The target is a DUF6916 domain-containing protein from Gammaproteobacteria.

Target sequence: MIDRIGAEDFENLPDNSLAQRRDSGSVMLEVIEVVRLSAALRSVASFALILRENGARLWESQGIYVYDHPQHGELELFTVPIGSDAHGMRYEINFN

Starting binder sequence: MEELLELTDKEFLRYVREFDEYLKRKGYNFGRILSYVGFVIVYAKEEGIPLEEAVKEYFSENEIELEERGLRVEPSDALRIVEEFAEFVREKRS

Predicted complex (target, then binder):
Amino acid sequence: MIDRIGAEDFENLPDNSLAQRRDSGSVMLEVIEVVRLSAALRSVASFALILRENGARLWESQGIYVYDHPQHGELELFTVPIGSDAHGMRYEINFN
Amino acid sequence: MEELLELTDKEFLRYVREFDEYLKRKGYNFGRILSYVGFVIVYAKEEGIPLEEAVKEYFSENEIELEERGLRVEPSDALRIVEEFAEFVREKRS
């Protein structure tokens, strides 16, 4: 199996959105940024994914959530709320 | 702290969750910093340098970029958090 997760796997999602599973069902989060972090310590290629729950006034607690990726299937990702913007609540996920 | 270099990606994610929960019960929120430690672990392994050195280098060299993303952390504080994380992992594995 040659399934590797890279930044490009989040740049062409249907409706530019990723499904996050919650107790009450899935919530679609918009991908608002895919940040390719500089190779600050030389050869490390890393990226961060910034997601937004549009219209949300409350945030989900920091922790691990299951996401449904159309090609990679279930992904368990540590998710950190980083504050709202004008359109909703934002979250950060770091990929190593 | 070198035991962190031995973790698989799955083990790392689990211990980050567990340590974050532990710290929250004590009133601390360092999970975001811990999520960046994964980058540092990979770097330390690739360069063959001690993890302590990699932690200091990463958080000092990337201070501006991290601050632009809303994360302000002193390198010495990051090091303390990683040291405590390593102790937590060691106790969980014993």

All structures and binding effects described here were computed, not measured.

## Mutant 1: L13G

In the starting design, which was the first baseline, binder Leu13 in helix 2 rested against target Ile64 and Phe78. L13G was predicted to lose much of its affinity. No reliable binding arrangement emerged, probably because glycine left this hydrophobic patch uncovered and weakened the helix.

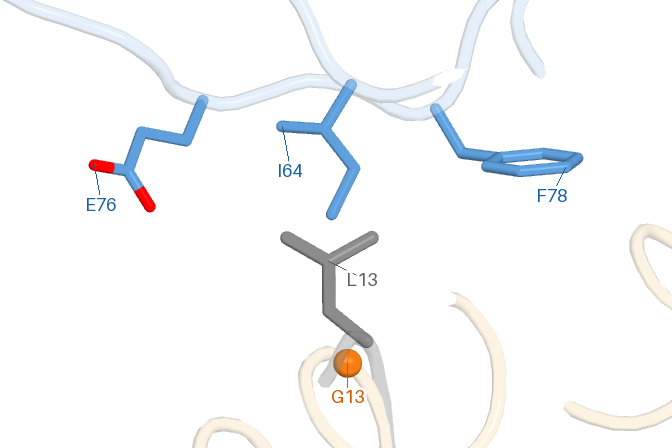
L13G overlaid on the baseline pose near target Ile64, Glu76 and Phe78, with the old side chain gray, the new orange and target residues blue. Dashes in these pictures mark polar contacts in a single prediction; only those that persist from model to model count as bonds in the text.

## Mutant 2: Y36L

Binder Tyr36, in helix 3, hydrogen-bonded to target Glu92 and lay against it and Asn94. The Y36L complex was predicted to be far looser than the baseline's, with an uncertain geometry. Leucine lacks both the ring and the hydroxyl, and either might have mattered.

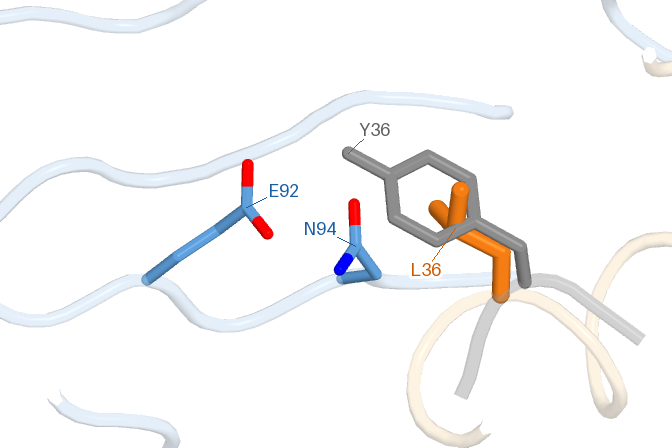
Y36L beside target Glu92 and Asn94.

## Mutant 3: G38N

Binder Gly38, in helix 3, only grazed target Asn96. The computed affinity of G38N was much lower, and the binder could not be placed reliably. Glycine may have allowed a close approach that a side chain obstructed.

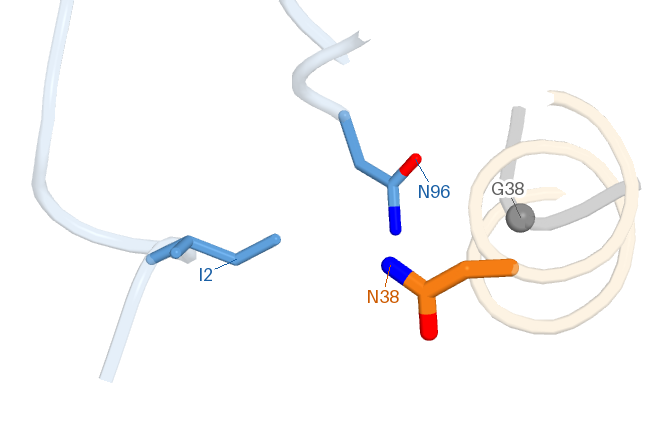
G38N near target Ile2 and Asn96.

## Mutant 4: R32W

Binder Arg32, in helix 3, lay across target Val80 and Ile82 and formed a salt bridge with Glu92. The prediction for R32W was far worse, with no dependable pose. Arginine presumably suited this site by combining a flexible aliphatic stem with a positive tip, whereas tryptophan is rigid and uncharged.

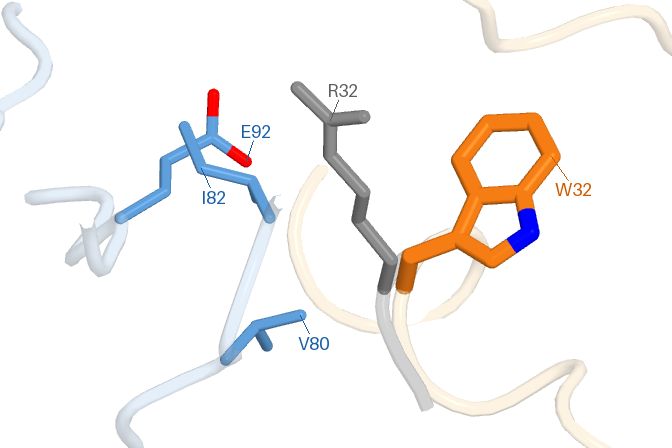
R32W overlaid on the baseline pose near target Val80, Ile82 and Glu92.

## Mutant 5: Y43A/N62L/R69Y

Binder Tyr43 contacted target Leu41 and Arg42, binder Asn62 brushed target Ser38 and Ala40, and binder Arg69 paired with target Glu92. With all three replaced, the modelled association deteriorated sharply and the pose became uncertain. Loss of the Tyr43 ring or the Arg69 charge could have contributed, but the edits were not separated.

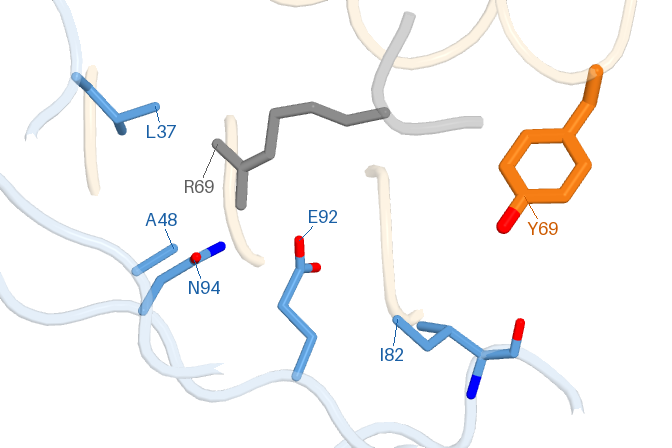
R69Y overlaid on the baseline pose near target Leu37, Ala48, Ile82, Glu92 and Asn94.

## Mutant 6: L13R

This edit put arginine in place of the binder leucine covering target Ile64 and Phe78. L13R was predicted to be strongly affinity-reducing and yielded no trustworthy complex. Together with L13G, it suggested that the site needed hydrophobic bulk, which a long charged side chain could not supply.

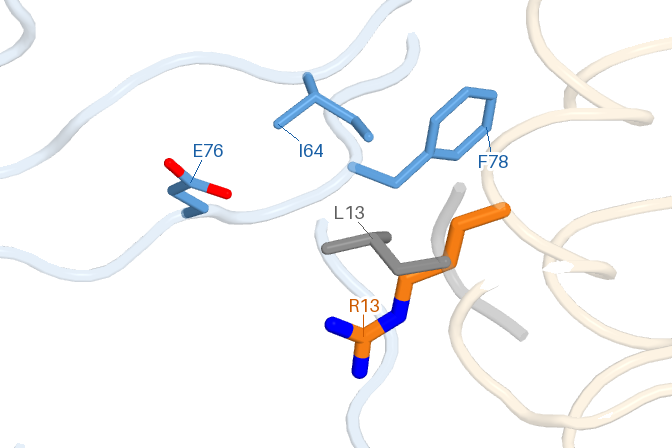
L13R beside target Ile64, Glu76 and Phe78.

## Mutant 7: G31E

Binder Gly31, in helix 3, made marginal contact with target Gln62 and Phe78. G31E was expected to lose affinity heavily, and its placement was unresolved. Glutamate was probably too large for the gap, and its charge costly to bury beside an aromatic ring.

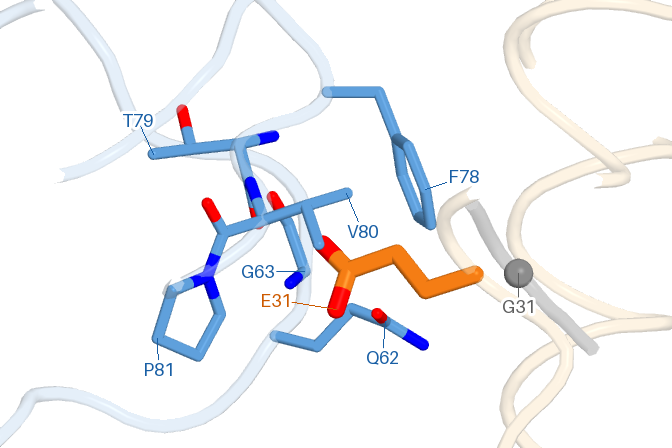
G31E overlaid on the baseline pose near target Gln62, Phe78 and Val80.

## Mutant 8: N62F

Binder Asn62, in helix 4, just reached the target loop at Ser38 and Ala40. The N62F complex was predicted to be tighter, and it became the baseline. Phe62 settled against target Ser38 and Ala39, likely covering the loop better than the small amide had. New hydrogen bonds joined the binder Ser35 backbone to target Asn94 and binder Glu65 to the target Ser38 backbone, although binder Tyr43 and Tyr58 lost contact with target Leu41.

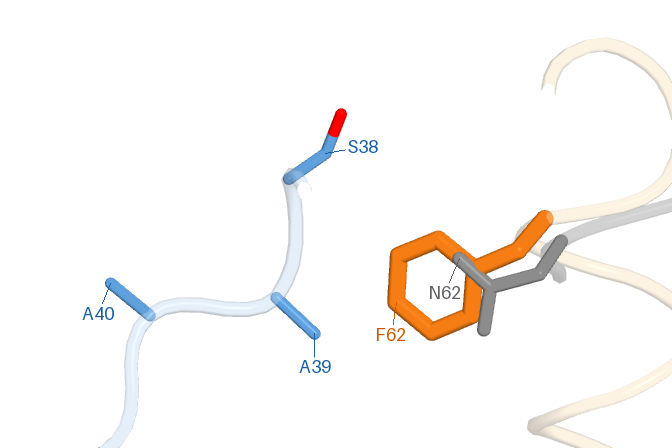
N62F beside target Ser38, Ala39 and Ala40.

## Mutant 9: G38Q

Glutamine replaced binder Gly38, which scarcely met target Asn96. The predicted affinity of G38Q was lower than that of the N62F baseline. Gln38 hydrogen-bonded to the target Asn94 backbone and touched Asn96, and binder Arg69 gained a salt bridge with target Glu92. However, binder Leu13 lifted away from target Ile64, Glu76 and Phe78. The added side chain may have wedged the surfaces apart, costing more than its new contacts returned.

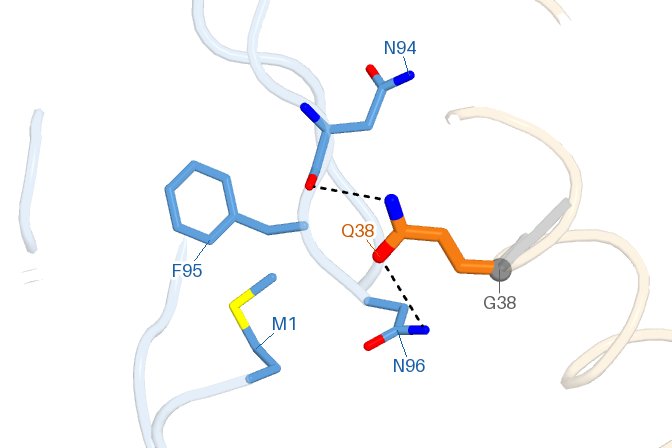
G38Q near target Met1, Asn94, Phe95 and Asn96.

## Mutant 10: R17E

Binder Arg17, in helix 2, leaned on target Ile64. The prediction for R17E was much worse, and no credible pose was found. A carboxylate may have been unwelcome beside the hydrophobic target residues Ile64 and Phe78.

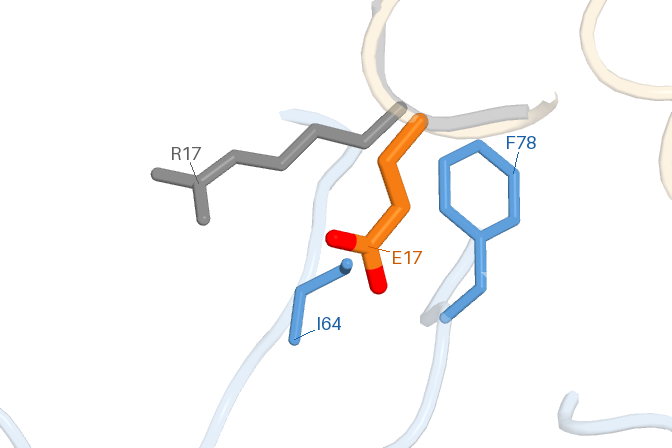
R17E overlaid on the baseline pose near target Ile64 and Phe78.

## Mutant 11: R17G

Here the binder side chain that contacted target Ile64 was removed altogether. With R17G, the modelled association improved, making N62F/R17G the baseline. Gly17 hardly reached target Ile64 and Phe78, but binder Asp20 gained contact with target Gln62, and binder Phe39 with target Leu41 and Phe47. A few contacts disappeared, including that of binder Phe39 with target Phe95. Removing bulk perhaps let the helices settle more favorably, and R17E had probably suffered from the added acid more than from the missing arginine.

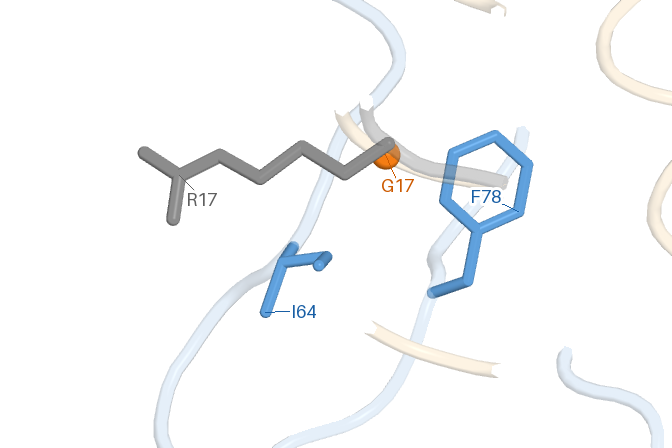
R17G beside target Ile64 and Phe78.

## Mutant 12: K56L

Binder Lys56, in helix 4, had no persistent contact with the target. K56L was classed as affinity-reducing in the prediction. Leu56 made no lasting contact either, yet binder Phe39, Val42 and Tyr43 all lost touch with target Leu41. The effect seemed indirect, and the contacts did not reveal how it arose.

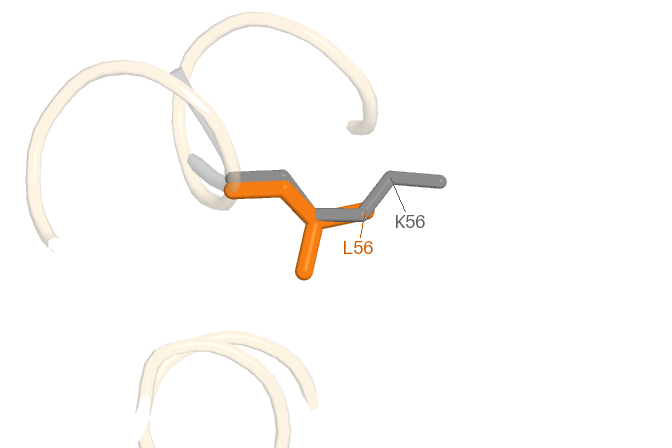
K56L, with no target residue close enough to be drawn.

## Mutant 13: G31F/S35Y/E46W

These edits all fell in helix 3. Binder Gly31 skimmed target Gln62, Phe78 and Val80, while binder Ser35 touched target Phe78 and hydrogen-bonded to Asn94. Binder Glu46 lay against target Leu41 and Arg42 and hydrogen-bonded to the backbone of Arg42 and Ser43. The mutant was predicted to lose a great deal of affinity and had no well-defined pose. Three aromatic side chains probably overfilled a close-fitting face, though none could be blamed individually.

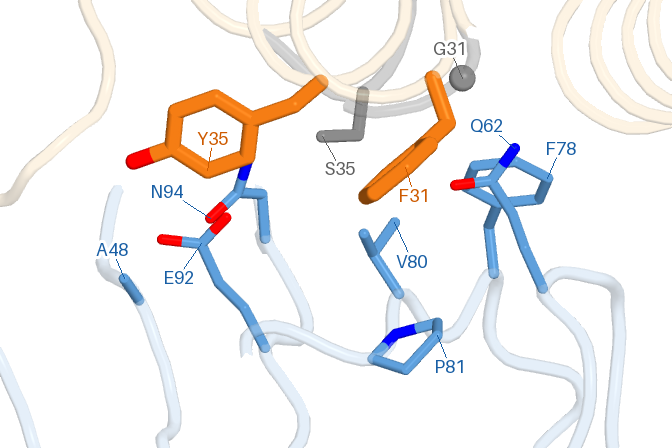
S35Y and G31F overlaid on the baseline pose near target Gln62, Phe78, Val80 and Asn94.

## Mutant 14: Y22E/G31A/Y58F

Binder Tyr22 and Tyr58 made no sustained target contact, and binder Gly31 sat at the edge of contact with target Gln62, Phe78 and Val80. The mutant complex was computed to be tighter, and all three edits joined the baseline. Ala31 fitted against those three target residues, Phe58 brushed target Ala40, and Glu22 stayed clear of the interface. Binder Asn29 lost its hydrogen bond to target Gln62. A methyl group plausibly filled a gap too small for glutamate, but its contribution was not isolated.

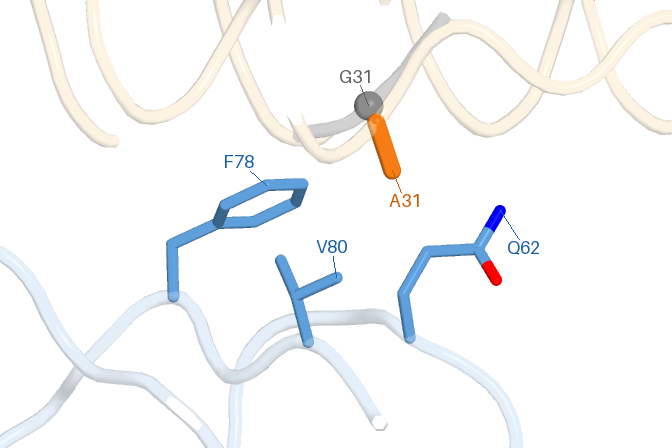
G31A beside target Gln62, Phe78 and Val80.

## Mutant 15: G17E/D20N/Y36K

Binder Gly17 lay just within reach of target Ile64 and Phe78. Binder Asp20 hydrogen-bonded to target Gln62 and touched Phe78, and binder Tyr36 hydrogen-bonded to target Glu92. The mutant's predicted affinity was far below the baseline's. Locally the contacts looked reasonable: Glu17 met target Ile64, Asn20 bonded to target Gln62, and Lys36 formed a salt bridge with target Glu92 and a hydrogen bond to Asn94. But the pose shifted, binder Leu13 left target Glu76 and Phe78, and binder Lys24 lost its bond to the target Gln62 backbone. The result echoed R17E and Y36L, without singling out one edit.

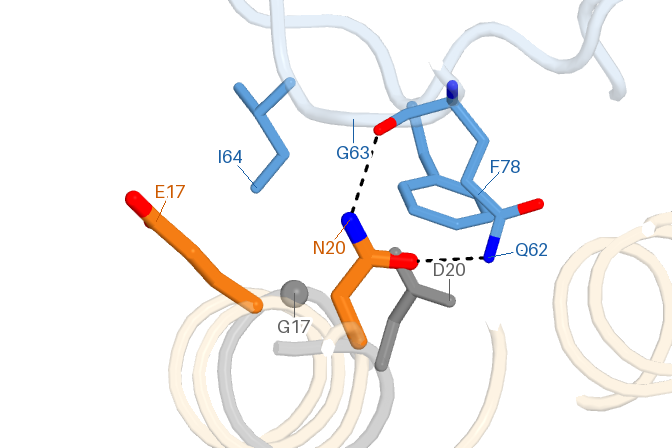
D20N and G17E near target Gln62, Gly63, Ile64 and Phe78.

## Mutant 16: R69K

In this baseline, binder Arg69 in helix 4 only lightly touched target Val35 and Glu92. The prediction for R69K was worse. Lys69 kept the faint contact with target Val35 but no longer reached Glu92. Arginine's longer reach may have helped, although such slight contacts offered only a weak explanation.

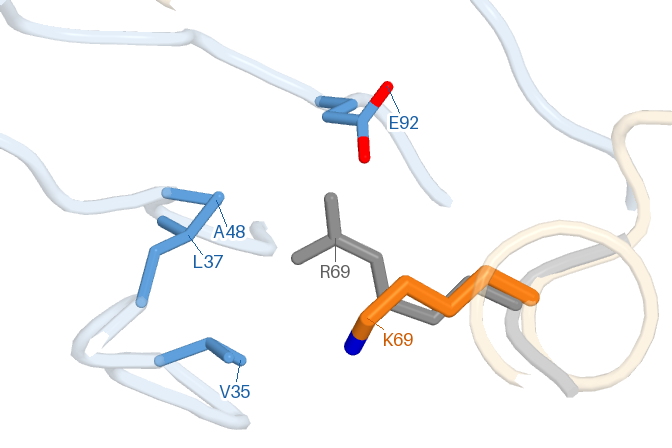
R69K near target Val35, Leu37, Ala48 and Glu92.

## Mutant 17: Y36F

This edit removed only the hydroxyl of binder Tyr36, whose side chain lay against target Glu92 and hydrogen-bonded to it. With Y36F, the modelled association deteriorated. Phe36 retained the packing but not the hydrogen bond. The hydroxyl therefore appeared useful, and the larger loss with Y36L on an earlier baseline suggested that the ring mattered too.

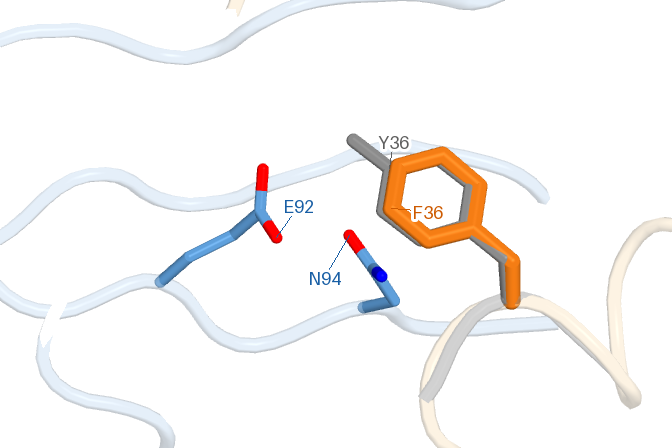
Y36F beside target Glu92 and Asn94.

## The final design

The best design was mutant 14, which carried R17G/Y22E/G31A/Y58F/N62F. It was predicted to bind far better than the starting design, with a confidently modelled interface.

Final binder sequence: MEELLELTDKEFLRYVGEFDEELKRKGYNFARILSYVGFVIVYAKEEGIPLEEAVKEFFSEFEIELEERGLRVEPSDALRIVEEFAEFVREKRS

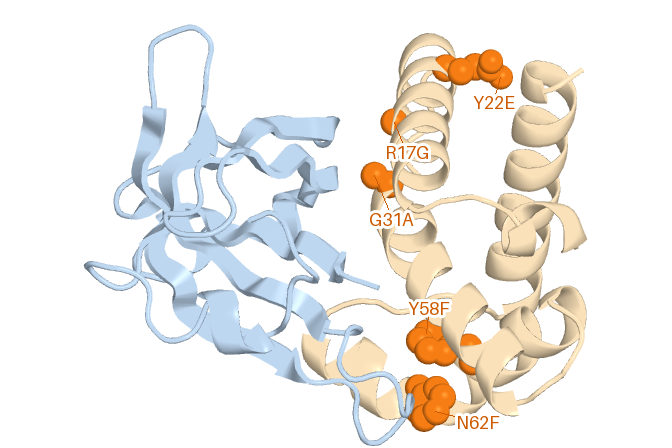
The final complex, with the target pale blue, the binder pale orange and side chains that differ from the start as orange spheres.

The predictions favored hydrophobic cover for target Ile64 and Phe78, supplied by binder Leu13 with Val16 also on Phe78. Target Glu92 was best served by a positive charge at binder position 32 and a ring bearing a hydroxyl at 36. Arginine was preferred to lysine at binder position 69, and phenylalanine to asparagine at 62, beside the target loop around Ala40.

Other contacts in the final model were not tested singly. Binder Asp20 and Lys24 hydrogen-bonded to target Gln62, and binder Ser35 to target Asn94. Binder Phe39 spanned target Leu37, Leu41, Phe47 and Asn96, while binder Val42, Tyr43, Glu46 and Glu47 engaged the target loop at Leu41 and Arg42.

Where the surfaces came close, the predictions favored small binder residues: glycine at 17 and 38, and glycine or alanine at 31. They disfavored glutamate at 17 or 31, amide side chains at 38, several bulky additions to helix 3 at once, and new polar contacts that came at the expense of the Leu13 packing.